# Mutating a minibinder against a Nocardioides anti-anti-sigma factor

The target is an anti-anti-sigma factor from Nocardioides, possibly a single domain of the full protein. Its site comprises an exposed strand, the loop that follows, one face of an adjacent helix and parts of both tails.

Target sequence: MLLVQSPDVPPVAHFSLSGDLDVFGALALRRSLNRAAHLTCTDLRVDLSGVEFVDASALGVMARTWHDLESEPGTTVSLVRTNRQVRELRAATGLGGRLPDVARSALPQHA

Starting minibinder, 79 residues: QFYSDEETGDVLRLEFPLSPSTPLYAYITPDMSEEFVRDLLDILVSEEGLSEEEARRRRESLMERVKKWKKRARERRAQ

Here is the predicted structure of the unmutated complex.
Amino acid sequence: MLLVQSPDVPPVAHFSLSGDLDVFGALALRRSLNRAAHLTCTDLRVDLSGVEFVDASALGVMARTWHDLESEPGTTVSLVRTNRQVRELRAATGLGGRLPDVARSALPQHA
Amino acid sequence: QFYSDEETGDVLRLEFPLSPSTPLYAYITPDMSEEFVRDLLDILVSEEGLSEEEARRRRESLMERVKKWKKRARERRAQ
């Protein structure tokens, strides 16, 4: 009988980025997250701690992506890690309230 | 939780170049269904700028890696 399986633990999709986060990478991430919001997962986690450089256009794209996804029911997008450069650029561009950090205690190892 | 490239049996990390300078890593866990993984791969591969034929081969190759990794992780526990 199929009733035995536990239908969920909903999957969590976890992504990390590295290198330089430019506007082209951010647009690709935006498209990917928009589509992933329709999967059977309830949480999309993005880790930016490994990004070496980020430009303001890329952060703007991410902030718009978070805004759009907040109006979609059923799926949460979370920025689970950043680094000092990302936080400083977010502050300098006025995006702090639109792209908030969320730390999760069940996270993978970080240093 | 533990992010290990390739394989400790805890996660499998797959790399997707979203642009020439921006790699994305997706983390596959043993509890993800093959159906969920296939859908995720369809999404991420579509951003790699590949032709439709190249994208199909890449998705199939990645899916085979995932299946082998899951099987190998289980066999390692049995040994």
């Amino acid at each position: 009988m199929l009733l035995v399986q536990s239908p969920d633990v909903p999957p969590v999709a976890h992504f990390s980025l590295s290198g330089d986060l430019d506007v082209f990478g951010a647009l690709a991430l935006r498209r990917s997250l928009n589509r992933a919001a329709h999967l059977t997962c309830t949480d999309l986690r993005v880790d930016l701690s490994g990004v070496e450089f980020v430009d303001a256009s890329a952060l703007g794209v991410m902030a718009r992506t978070w805004h759009d996804l907040e109006s979609e029911p059923g799926t949460t997008v979370s920025l689970v890690r950043t680094n000092r450069q990302v936080r400083e650029l977010r502050a300098a561009t006025g995006l702090g309230g639109r792209l908030p950090d969320v730390a999760r205690s069940a996270l993978p190892q970080h240093a | 939780q533990f992010y290990s490239d390739e394989e400790t049996g805890d996660v499998l990390r797959l790399e997707f170049p979203l642009s020439p300078s921006t790699p994305l890593y997706a983390y596959i866990t043993p509890d993800m269904s093959e159906e969920f993984v296939r859908d995720l791969l369809d999404i991420l591969v579509s951003e790699e700028g590949l032709s439709e034929e190249e994208a199909r081969r890449r998705r199939e190759s990645l899916m085979e890696r995932v299946k082998k990794w899951k099987k190998r992780a289980r066999e390692r526990r049995a040994q």

Binder strand 3 pairs with the target strand along H14–S18, while binder helix 1 lies against the target helix. Each round mutates the best design so far, called the parent. All structures and outcomes are computed, with no affinity measurements behind them.

## 1. P20G

Binder P20 sits in the loop between strands 2 and 3 and has no persistent target contact. The variant's predicted engagement with the target fades sharply, and the parent stays. No reliable complex emerges. Replacing rigid proline with flexible glycine may loosen the turn that positions the neighboring interface residues.

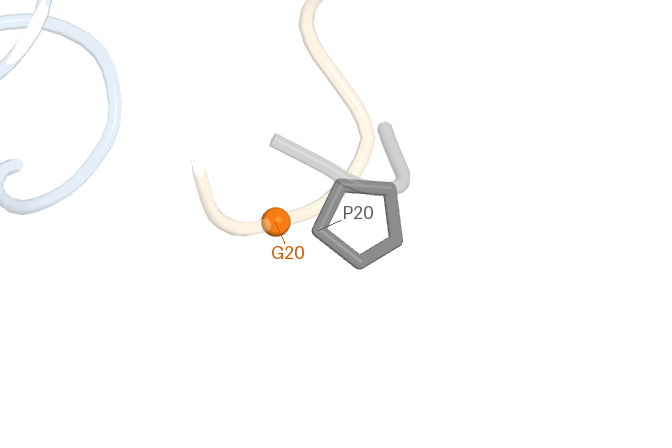
P20G has no target residue near enough to draw; close-ups show old side chains in gray, new ones in orange and target residues in blue. Throughout, dashed lines are the polar contacts of just the one model drawn; the text counts only contacts that most of the models share.

## 2. S21Q and A26S

Binder loop residue S21 hydrogen-bonds to target D22 and the backbone of target D20, while A26 on strand 3 touches target F15. The variant is predicted to perform worse than the parent and is dropped. Binder Q21 keeps only the backbone pairing with target D20, and S26 still meets target F15. Lost serine hydrogen bonds or a hydroxyl beside an aromatic ring could each be responsible.

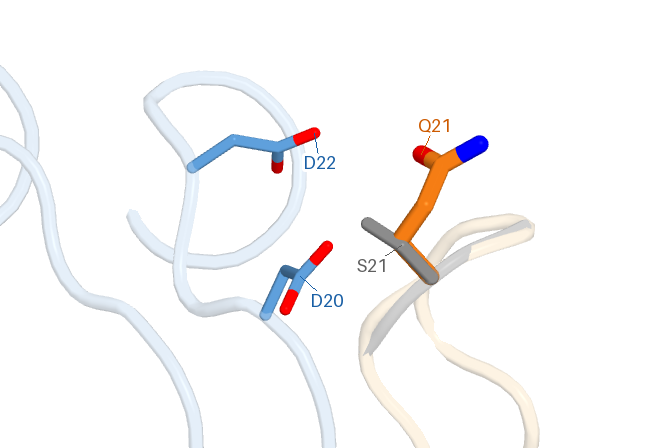
S21Q with target D20 and D22.

## 3. Q1E and T22H

The binder's N-terminal Q1 grazes target P108. Its T22, opening strand 3, hydrogen-bonds to the target D20 backbone and rests against target L21 and G25. These mutations bring a large loss in predicted affinity and are discarded. The model finds no dependable binding mode. Histidine may be too bulky for the threonine's niche, although Q1E is not tested separately.

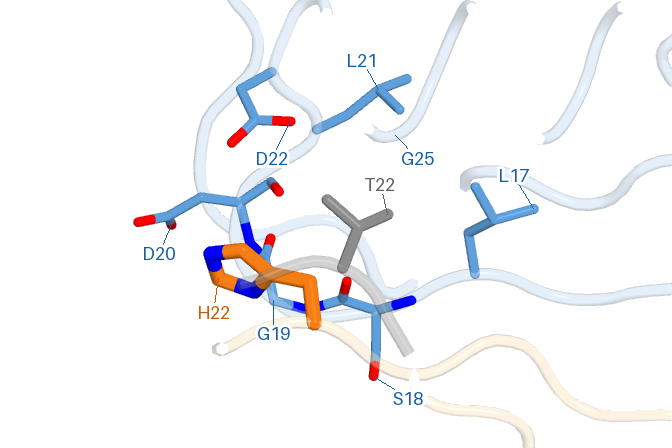
T22H, overlaid on the parent's pose, with target D20, L21, D22 and G25.

## 4. P17R and F36Y

Binder P17 on strand 2 makes no lasting target contact, and F36 on helix 1 lies against target P11, L39 and C41. Engagement is predicted to intensify, and this variant becomes the parent. Binder R17 remains off the interface, while Y36 keeps target P11 and L39 and exchanges C41 for T40. Tyrosine may suit this partly polar edge, or removing proline may regularize the strand; the pair cannot be separated.

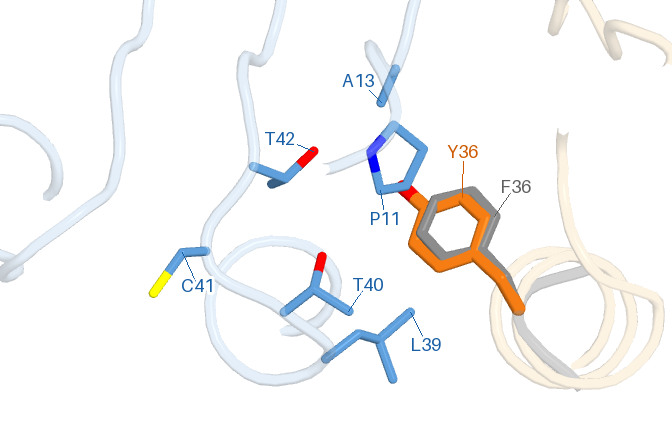
F36Y with target P11, L39, T40 and C41.

## 5. L24V and E47D

Binder L24 on strand 3 contacts target F15. Binder E47 on helix 1 lies against target A28 and forms a salt bridge with target R31. The variant is predicted to perform far worse than the parent and is set aside. Its placement on the target is uncertain. Both mutations preserve chemistry but shorten the side chain, so either may leave a partner out of reach.

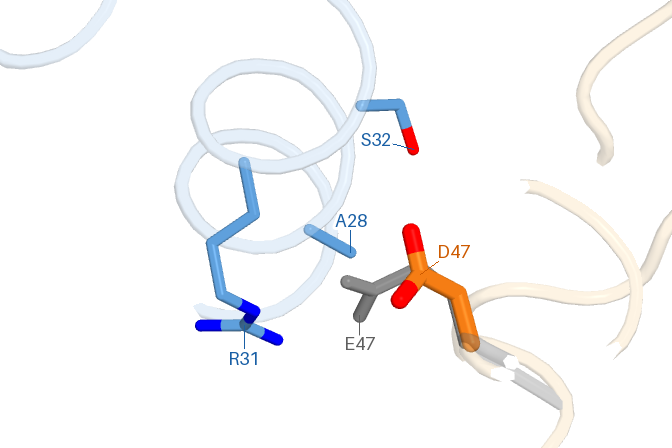
E47D, overlaid on the parent's pose, with target A28, R31 and S32.

## 6. Y25W

Binder Y25 on strand 3 pairs through its backbone with target S16. After Y25W, predicted affinity is at parity with the parent, which is retained. The pairing persists, and the larger ring adds contact with target S16 and S18. Covering these small polar residues apparently offers little, suggesting that the backbone does the main work here.

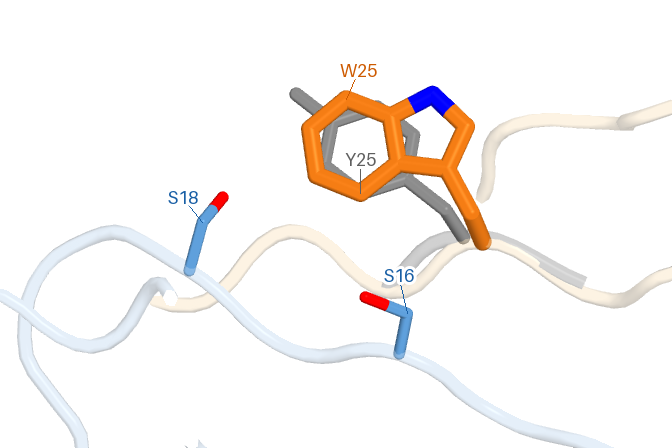
Y25W with target S16 and S18.

## 7. D31G

Binder D31 lies in the loop before helix 1, without regular target contact. Modelled engagement remains steady, and the parent stays. The glycine only brushes target P7 and D8, consistent with a peripheral position where the acidic side chain contributes little.

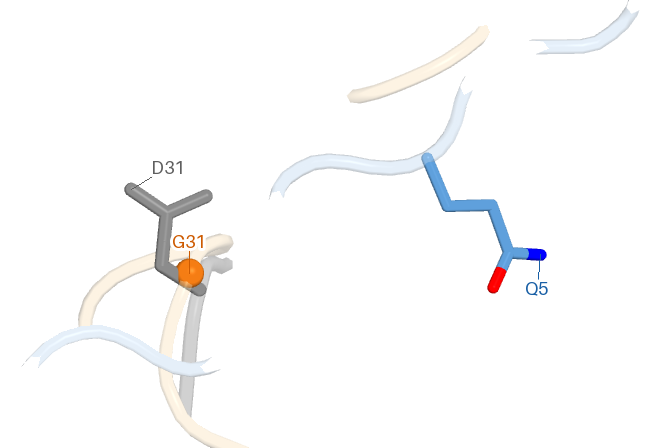
D31G with target Q5.

## 8. L24F and Y36K

Binder L24 meets target F15, and binder Y36 covers target P11, L39 and T40. The variant is predicted to perform much worse than the parent and is dropped. No trustworthy arrangement of the complex results. Phenylalanine may crowd the strand interface, or lysine may poorly replace a ring against largely nonpolar partners.

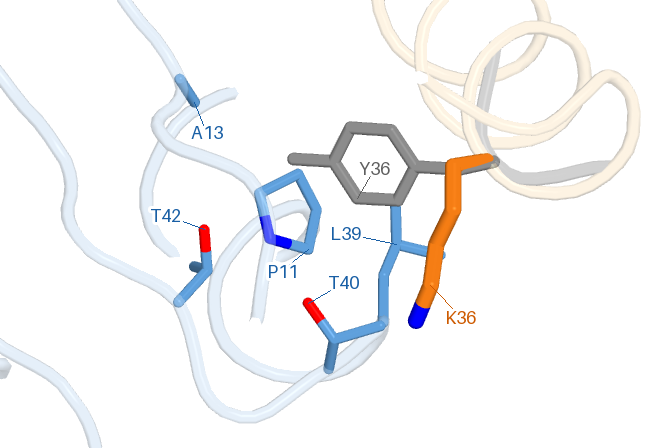
Y36K, overlaid on the parent's pose, with target P11, L39 and T40.

## 9. L18V and M32F

Binder L18 on strand 2 contacts target A28 and L29, while loop residue M32 skims target P11 and V12. Predicted affinity matches the parent's, and neither mutation is kept. Binder V18 reaches only target A28, and F32 lightly touches target V12. The contact with target L29 seems dispensable, unless the two changes offset each other.

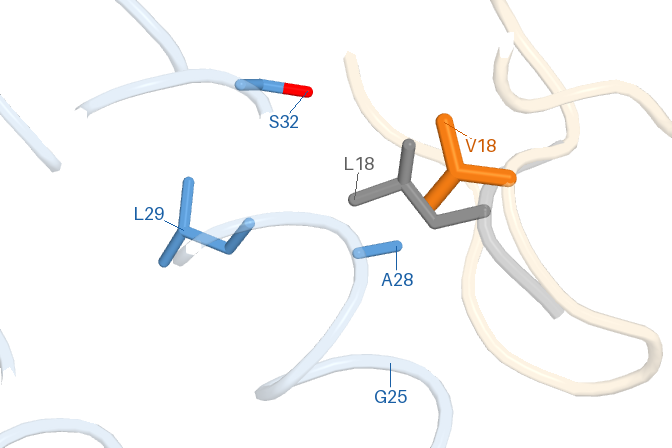
L18V with target A28 and L29.

## 10. A26L

Binder A26 points its methyl group from strand 3 toward target F15. With leucine, predicted engagement intensifies, and the variant becomes the parent. Binder L26 still contacts target F15, while binder L40 shifts from that ring to target L39. The larger hydrophobic side chain probably fills space that alanine leaves open, a reading compatible with the decline of the variant carrying A26S.

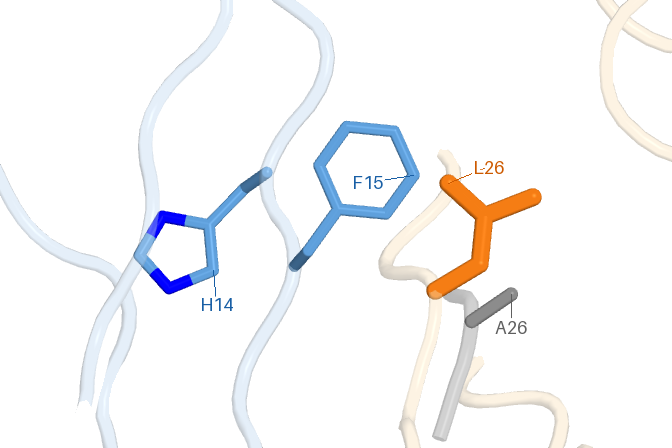
A26L with target H14 and F15.

## 11. I43M

Binder I43 on helix 1 sits against target S32, R35 and A36. The variant is predicted to perform far worse than the parent and is discarded. Methionine nevertheless keeps those partners and reaches target F15, and binder Y36 gains target V12. The contacts do not explain the loss; isoleucine's compact, branched shape may simply fit better between the helices.

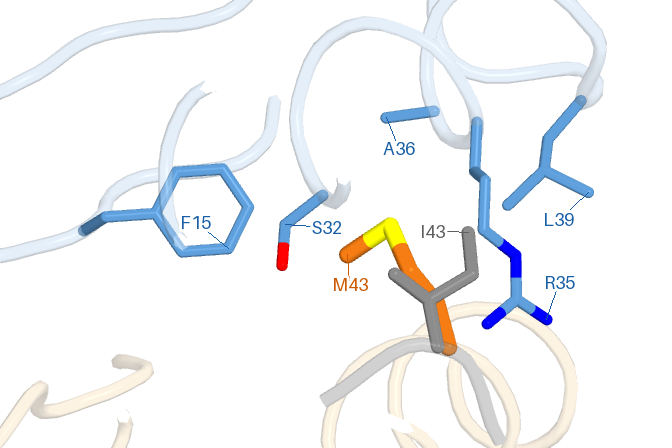
I43M with target F15, S32, R35 and A36.

## 12. T22N

Binder T22 hydrogen-bonds to the target D20 backbone and touches target L21 and G25. After T22N, predicted affinity falls relative to the parent, which stays. Asparagine bonds to the target S18 backbone instead and lies against target D20 and L21. Binder S21 gains packing against target D20 but loses its side-chain hydrogen bonds, and binder S19 leaves target F24. Threonine's small, branched side chain probably seats the whole turn in a way that asparagine, and perhaps histidine, cannot.

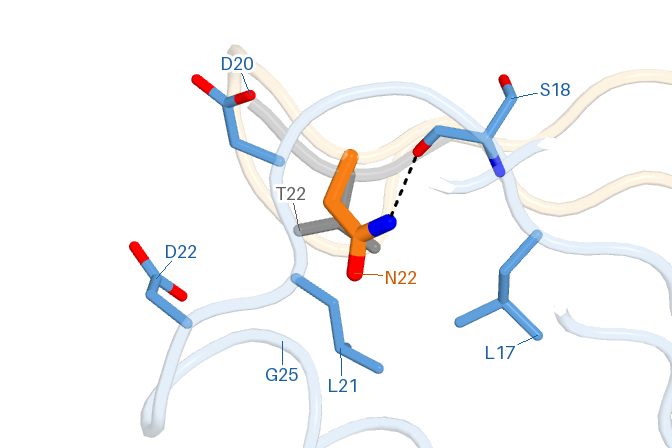
T22N with target S18, D20, L21 and G25.

## 13. S21P and E47D

Binder S21 hydrogen-bonds to target D20 and D22, and binder E47 forms the salt bridge with target R31. Predicted engagement fades steeply, and the variant is dropped. The model cannot place it with confidence. Proline has neither a hydroxyl nor a backbone NH to donate, and aspartate may fall short of the arginine. E47D now appears in two large losses, but never alone.

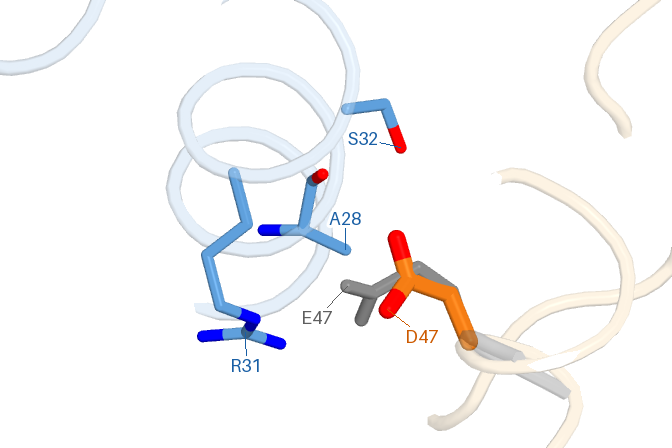
E47D, overlaid on the parent's pose, with target A28, R31 and S32.

## 14. R13M and I43V

Binder R13 on strand 2 grazes target A111, and binder I43 contacts target S32, R35 and A36. The variant is predicted to perform worse than the parent and is not kept. Binder M13 has no persistent partner, and V43 loses target A36. Together with I43M, this suggests a site fitted to isoleucine, though R13M may contribute.

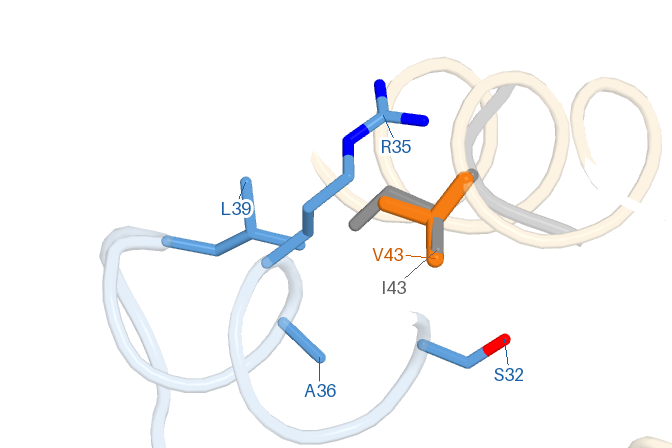
I43V with target S32, R35 and A36.

## 15. T22N and R74S

Binder T22 sits against target D20, L21 and G25, whereas R74 on helix 2 has no sustained target contact. The pair brings a loss in predicted affinity, and the parent stays. Binder N22 again bonds to the target S18 backbone, binder S19 loses target F24, and binder S21 loses target D22. Binder S74 stays off the interface. T22N alone gives a similar result, making it the likely cause.

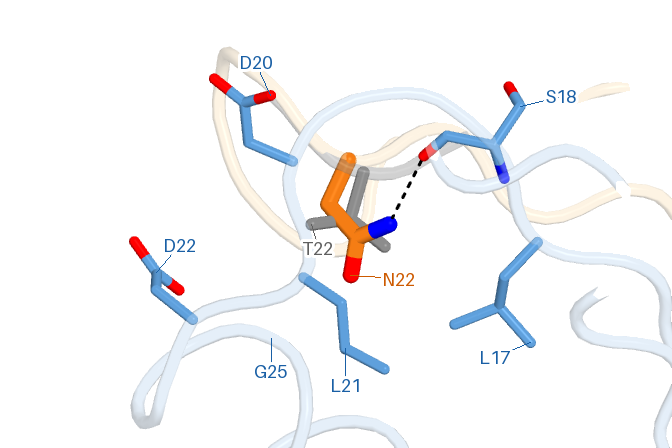
T22N with target S18, D20, L21 and D22.

## 16. Y27R and L40E

Binder Y27 on strand 3 pairs with the target H14 backbone and lies against target H14, S16 and L107. Binder L40 on helix 1 contacts target A13 and L39. Modelled engagement fades greatly, and the variant is discarded. Binder R27 keeps only target H14, while E40 trades its nonpolar contacts for a hydrogen bond to target T40. Binder Y36 and D39 also shift from target L39 to T40. Charges in place of hydrophobic packing probably explain the loss, with each mutation's share unresolved.

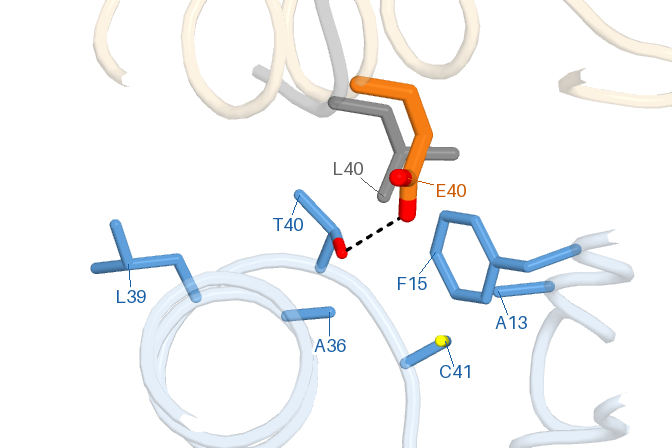
L40E with target A13, L39 and T40.

## 17. E6T

Binder E6 on strand 1 makes only glancing contact with target H110. The variant is predicted to perform on par with the parent, which is retained. Threonine finds no lasting partner, so this contact with the target's tail appears to matter little.

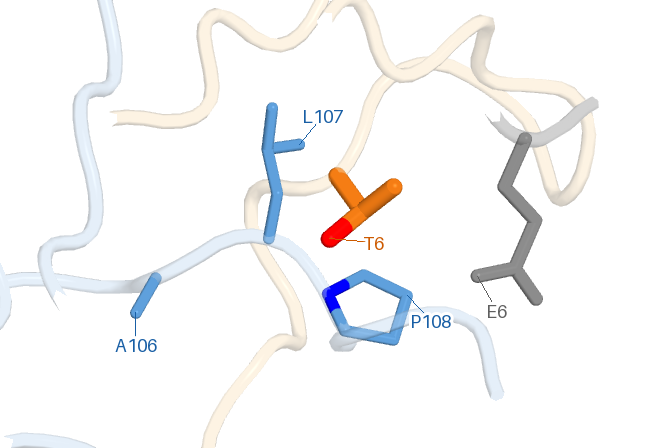
E6T, with the parent overlaid on the new pose, beside target A106, L107 and P108.

## 18. R74S

Binder R74 on helix 2 lies outside the interface. After R74S, predicted affinity is about the same, and the parent stays. Serine likewise makes no consistent target contact, supporting T22N as the source of the decline in round 15.

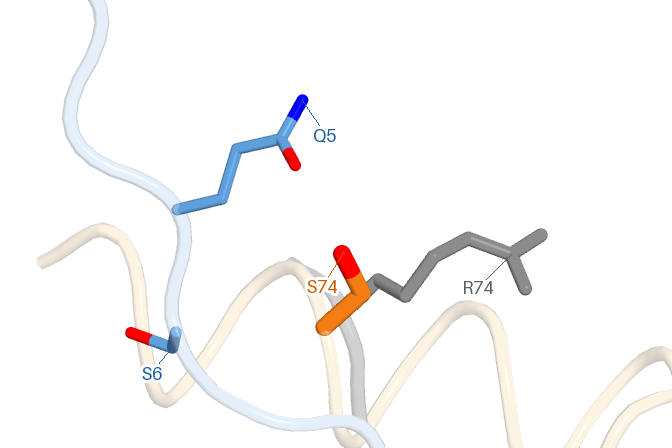
R74S with target Q5 and S6.

## Final design and target preferences

The best design carries P17R, F36Y and A26L. It is predicted to bind better than the start, with a confidently modelled interface.

Final sequence: QFYSDEETGDVLRLEFRLSPSTPLYLYITPDMSEEYVRDLLDILVSEEGLSEEEARRRRESLMERVKKWKKRARERRAQ

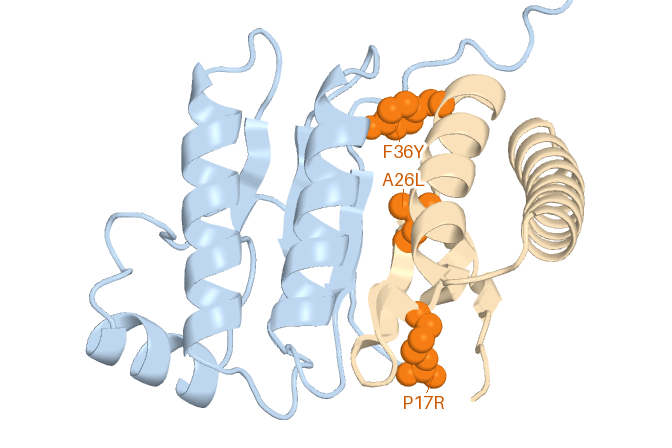
The final complex, with the target pale blue, the binder pale orange and side chains that differ from the start as orange spheres.

The predictions favor a binder that extends the target's sheet, with backbone pairing from binder P23, Y25 and Y27 to target S18, S16 and H14. Target F15 calls for hydrophobic cover, supplied by binder L24, L26 and L44. Leucine in place of alanine at position 26 is the only improvement traced to a single mutation.

At the target's D20–D22 loop, the models favor small hydroxyl-bearing residues at binder positions 21 and 22, preceded by proline at 20. Along the target helix, they favor isoleucine at binder position 43 and, on evidence from paired mutations only, an aromatic ring at 36, leucine at 40 and a glutamate at 47 that reaches target R31. Binder D42 and S46 add a salt bridge and a hydrogen bond to target R35, though neither is tested.

The clearest mutations to avoid are P20G, T22N and I43M. Resizing binder L24, shortening E47 and placing charges at binder positions 27, 36 or 40 also accompany large predicted losses, but only in combinations. Binder positions 6, 25, 31 and 74 tolerate the substitutions tried. Added contacts alone do not ensure a predicted gain; this target appears to favor side chains that fit its hydrophobic surface while leaving the strand pairing and loop hydrogen bonds intact.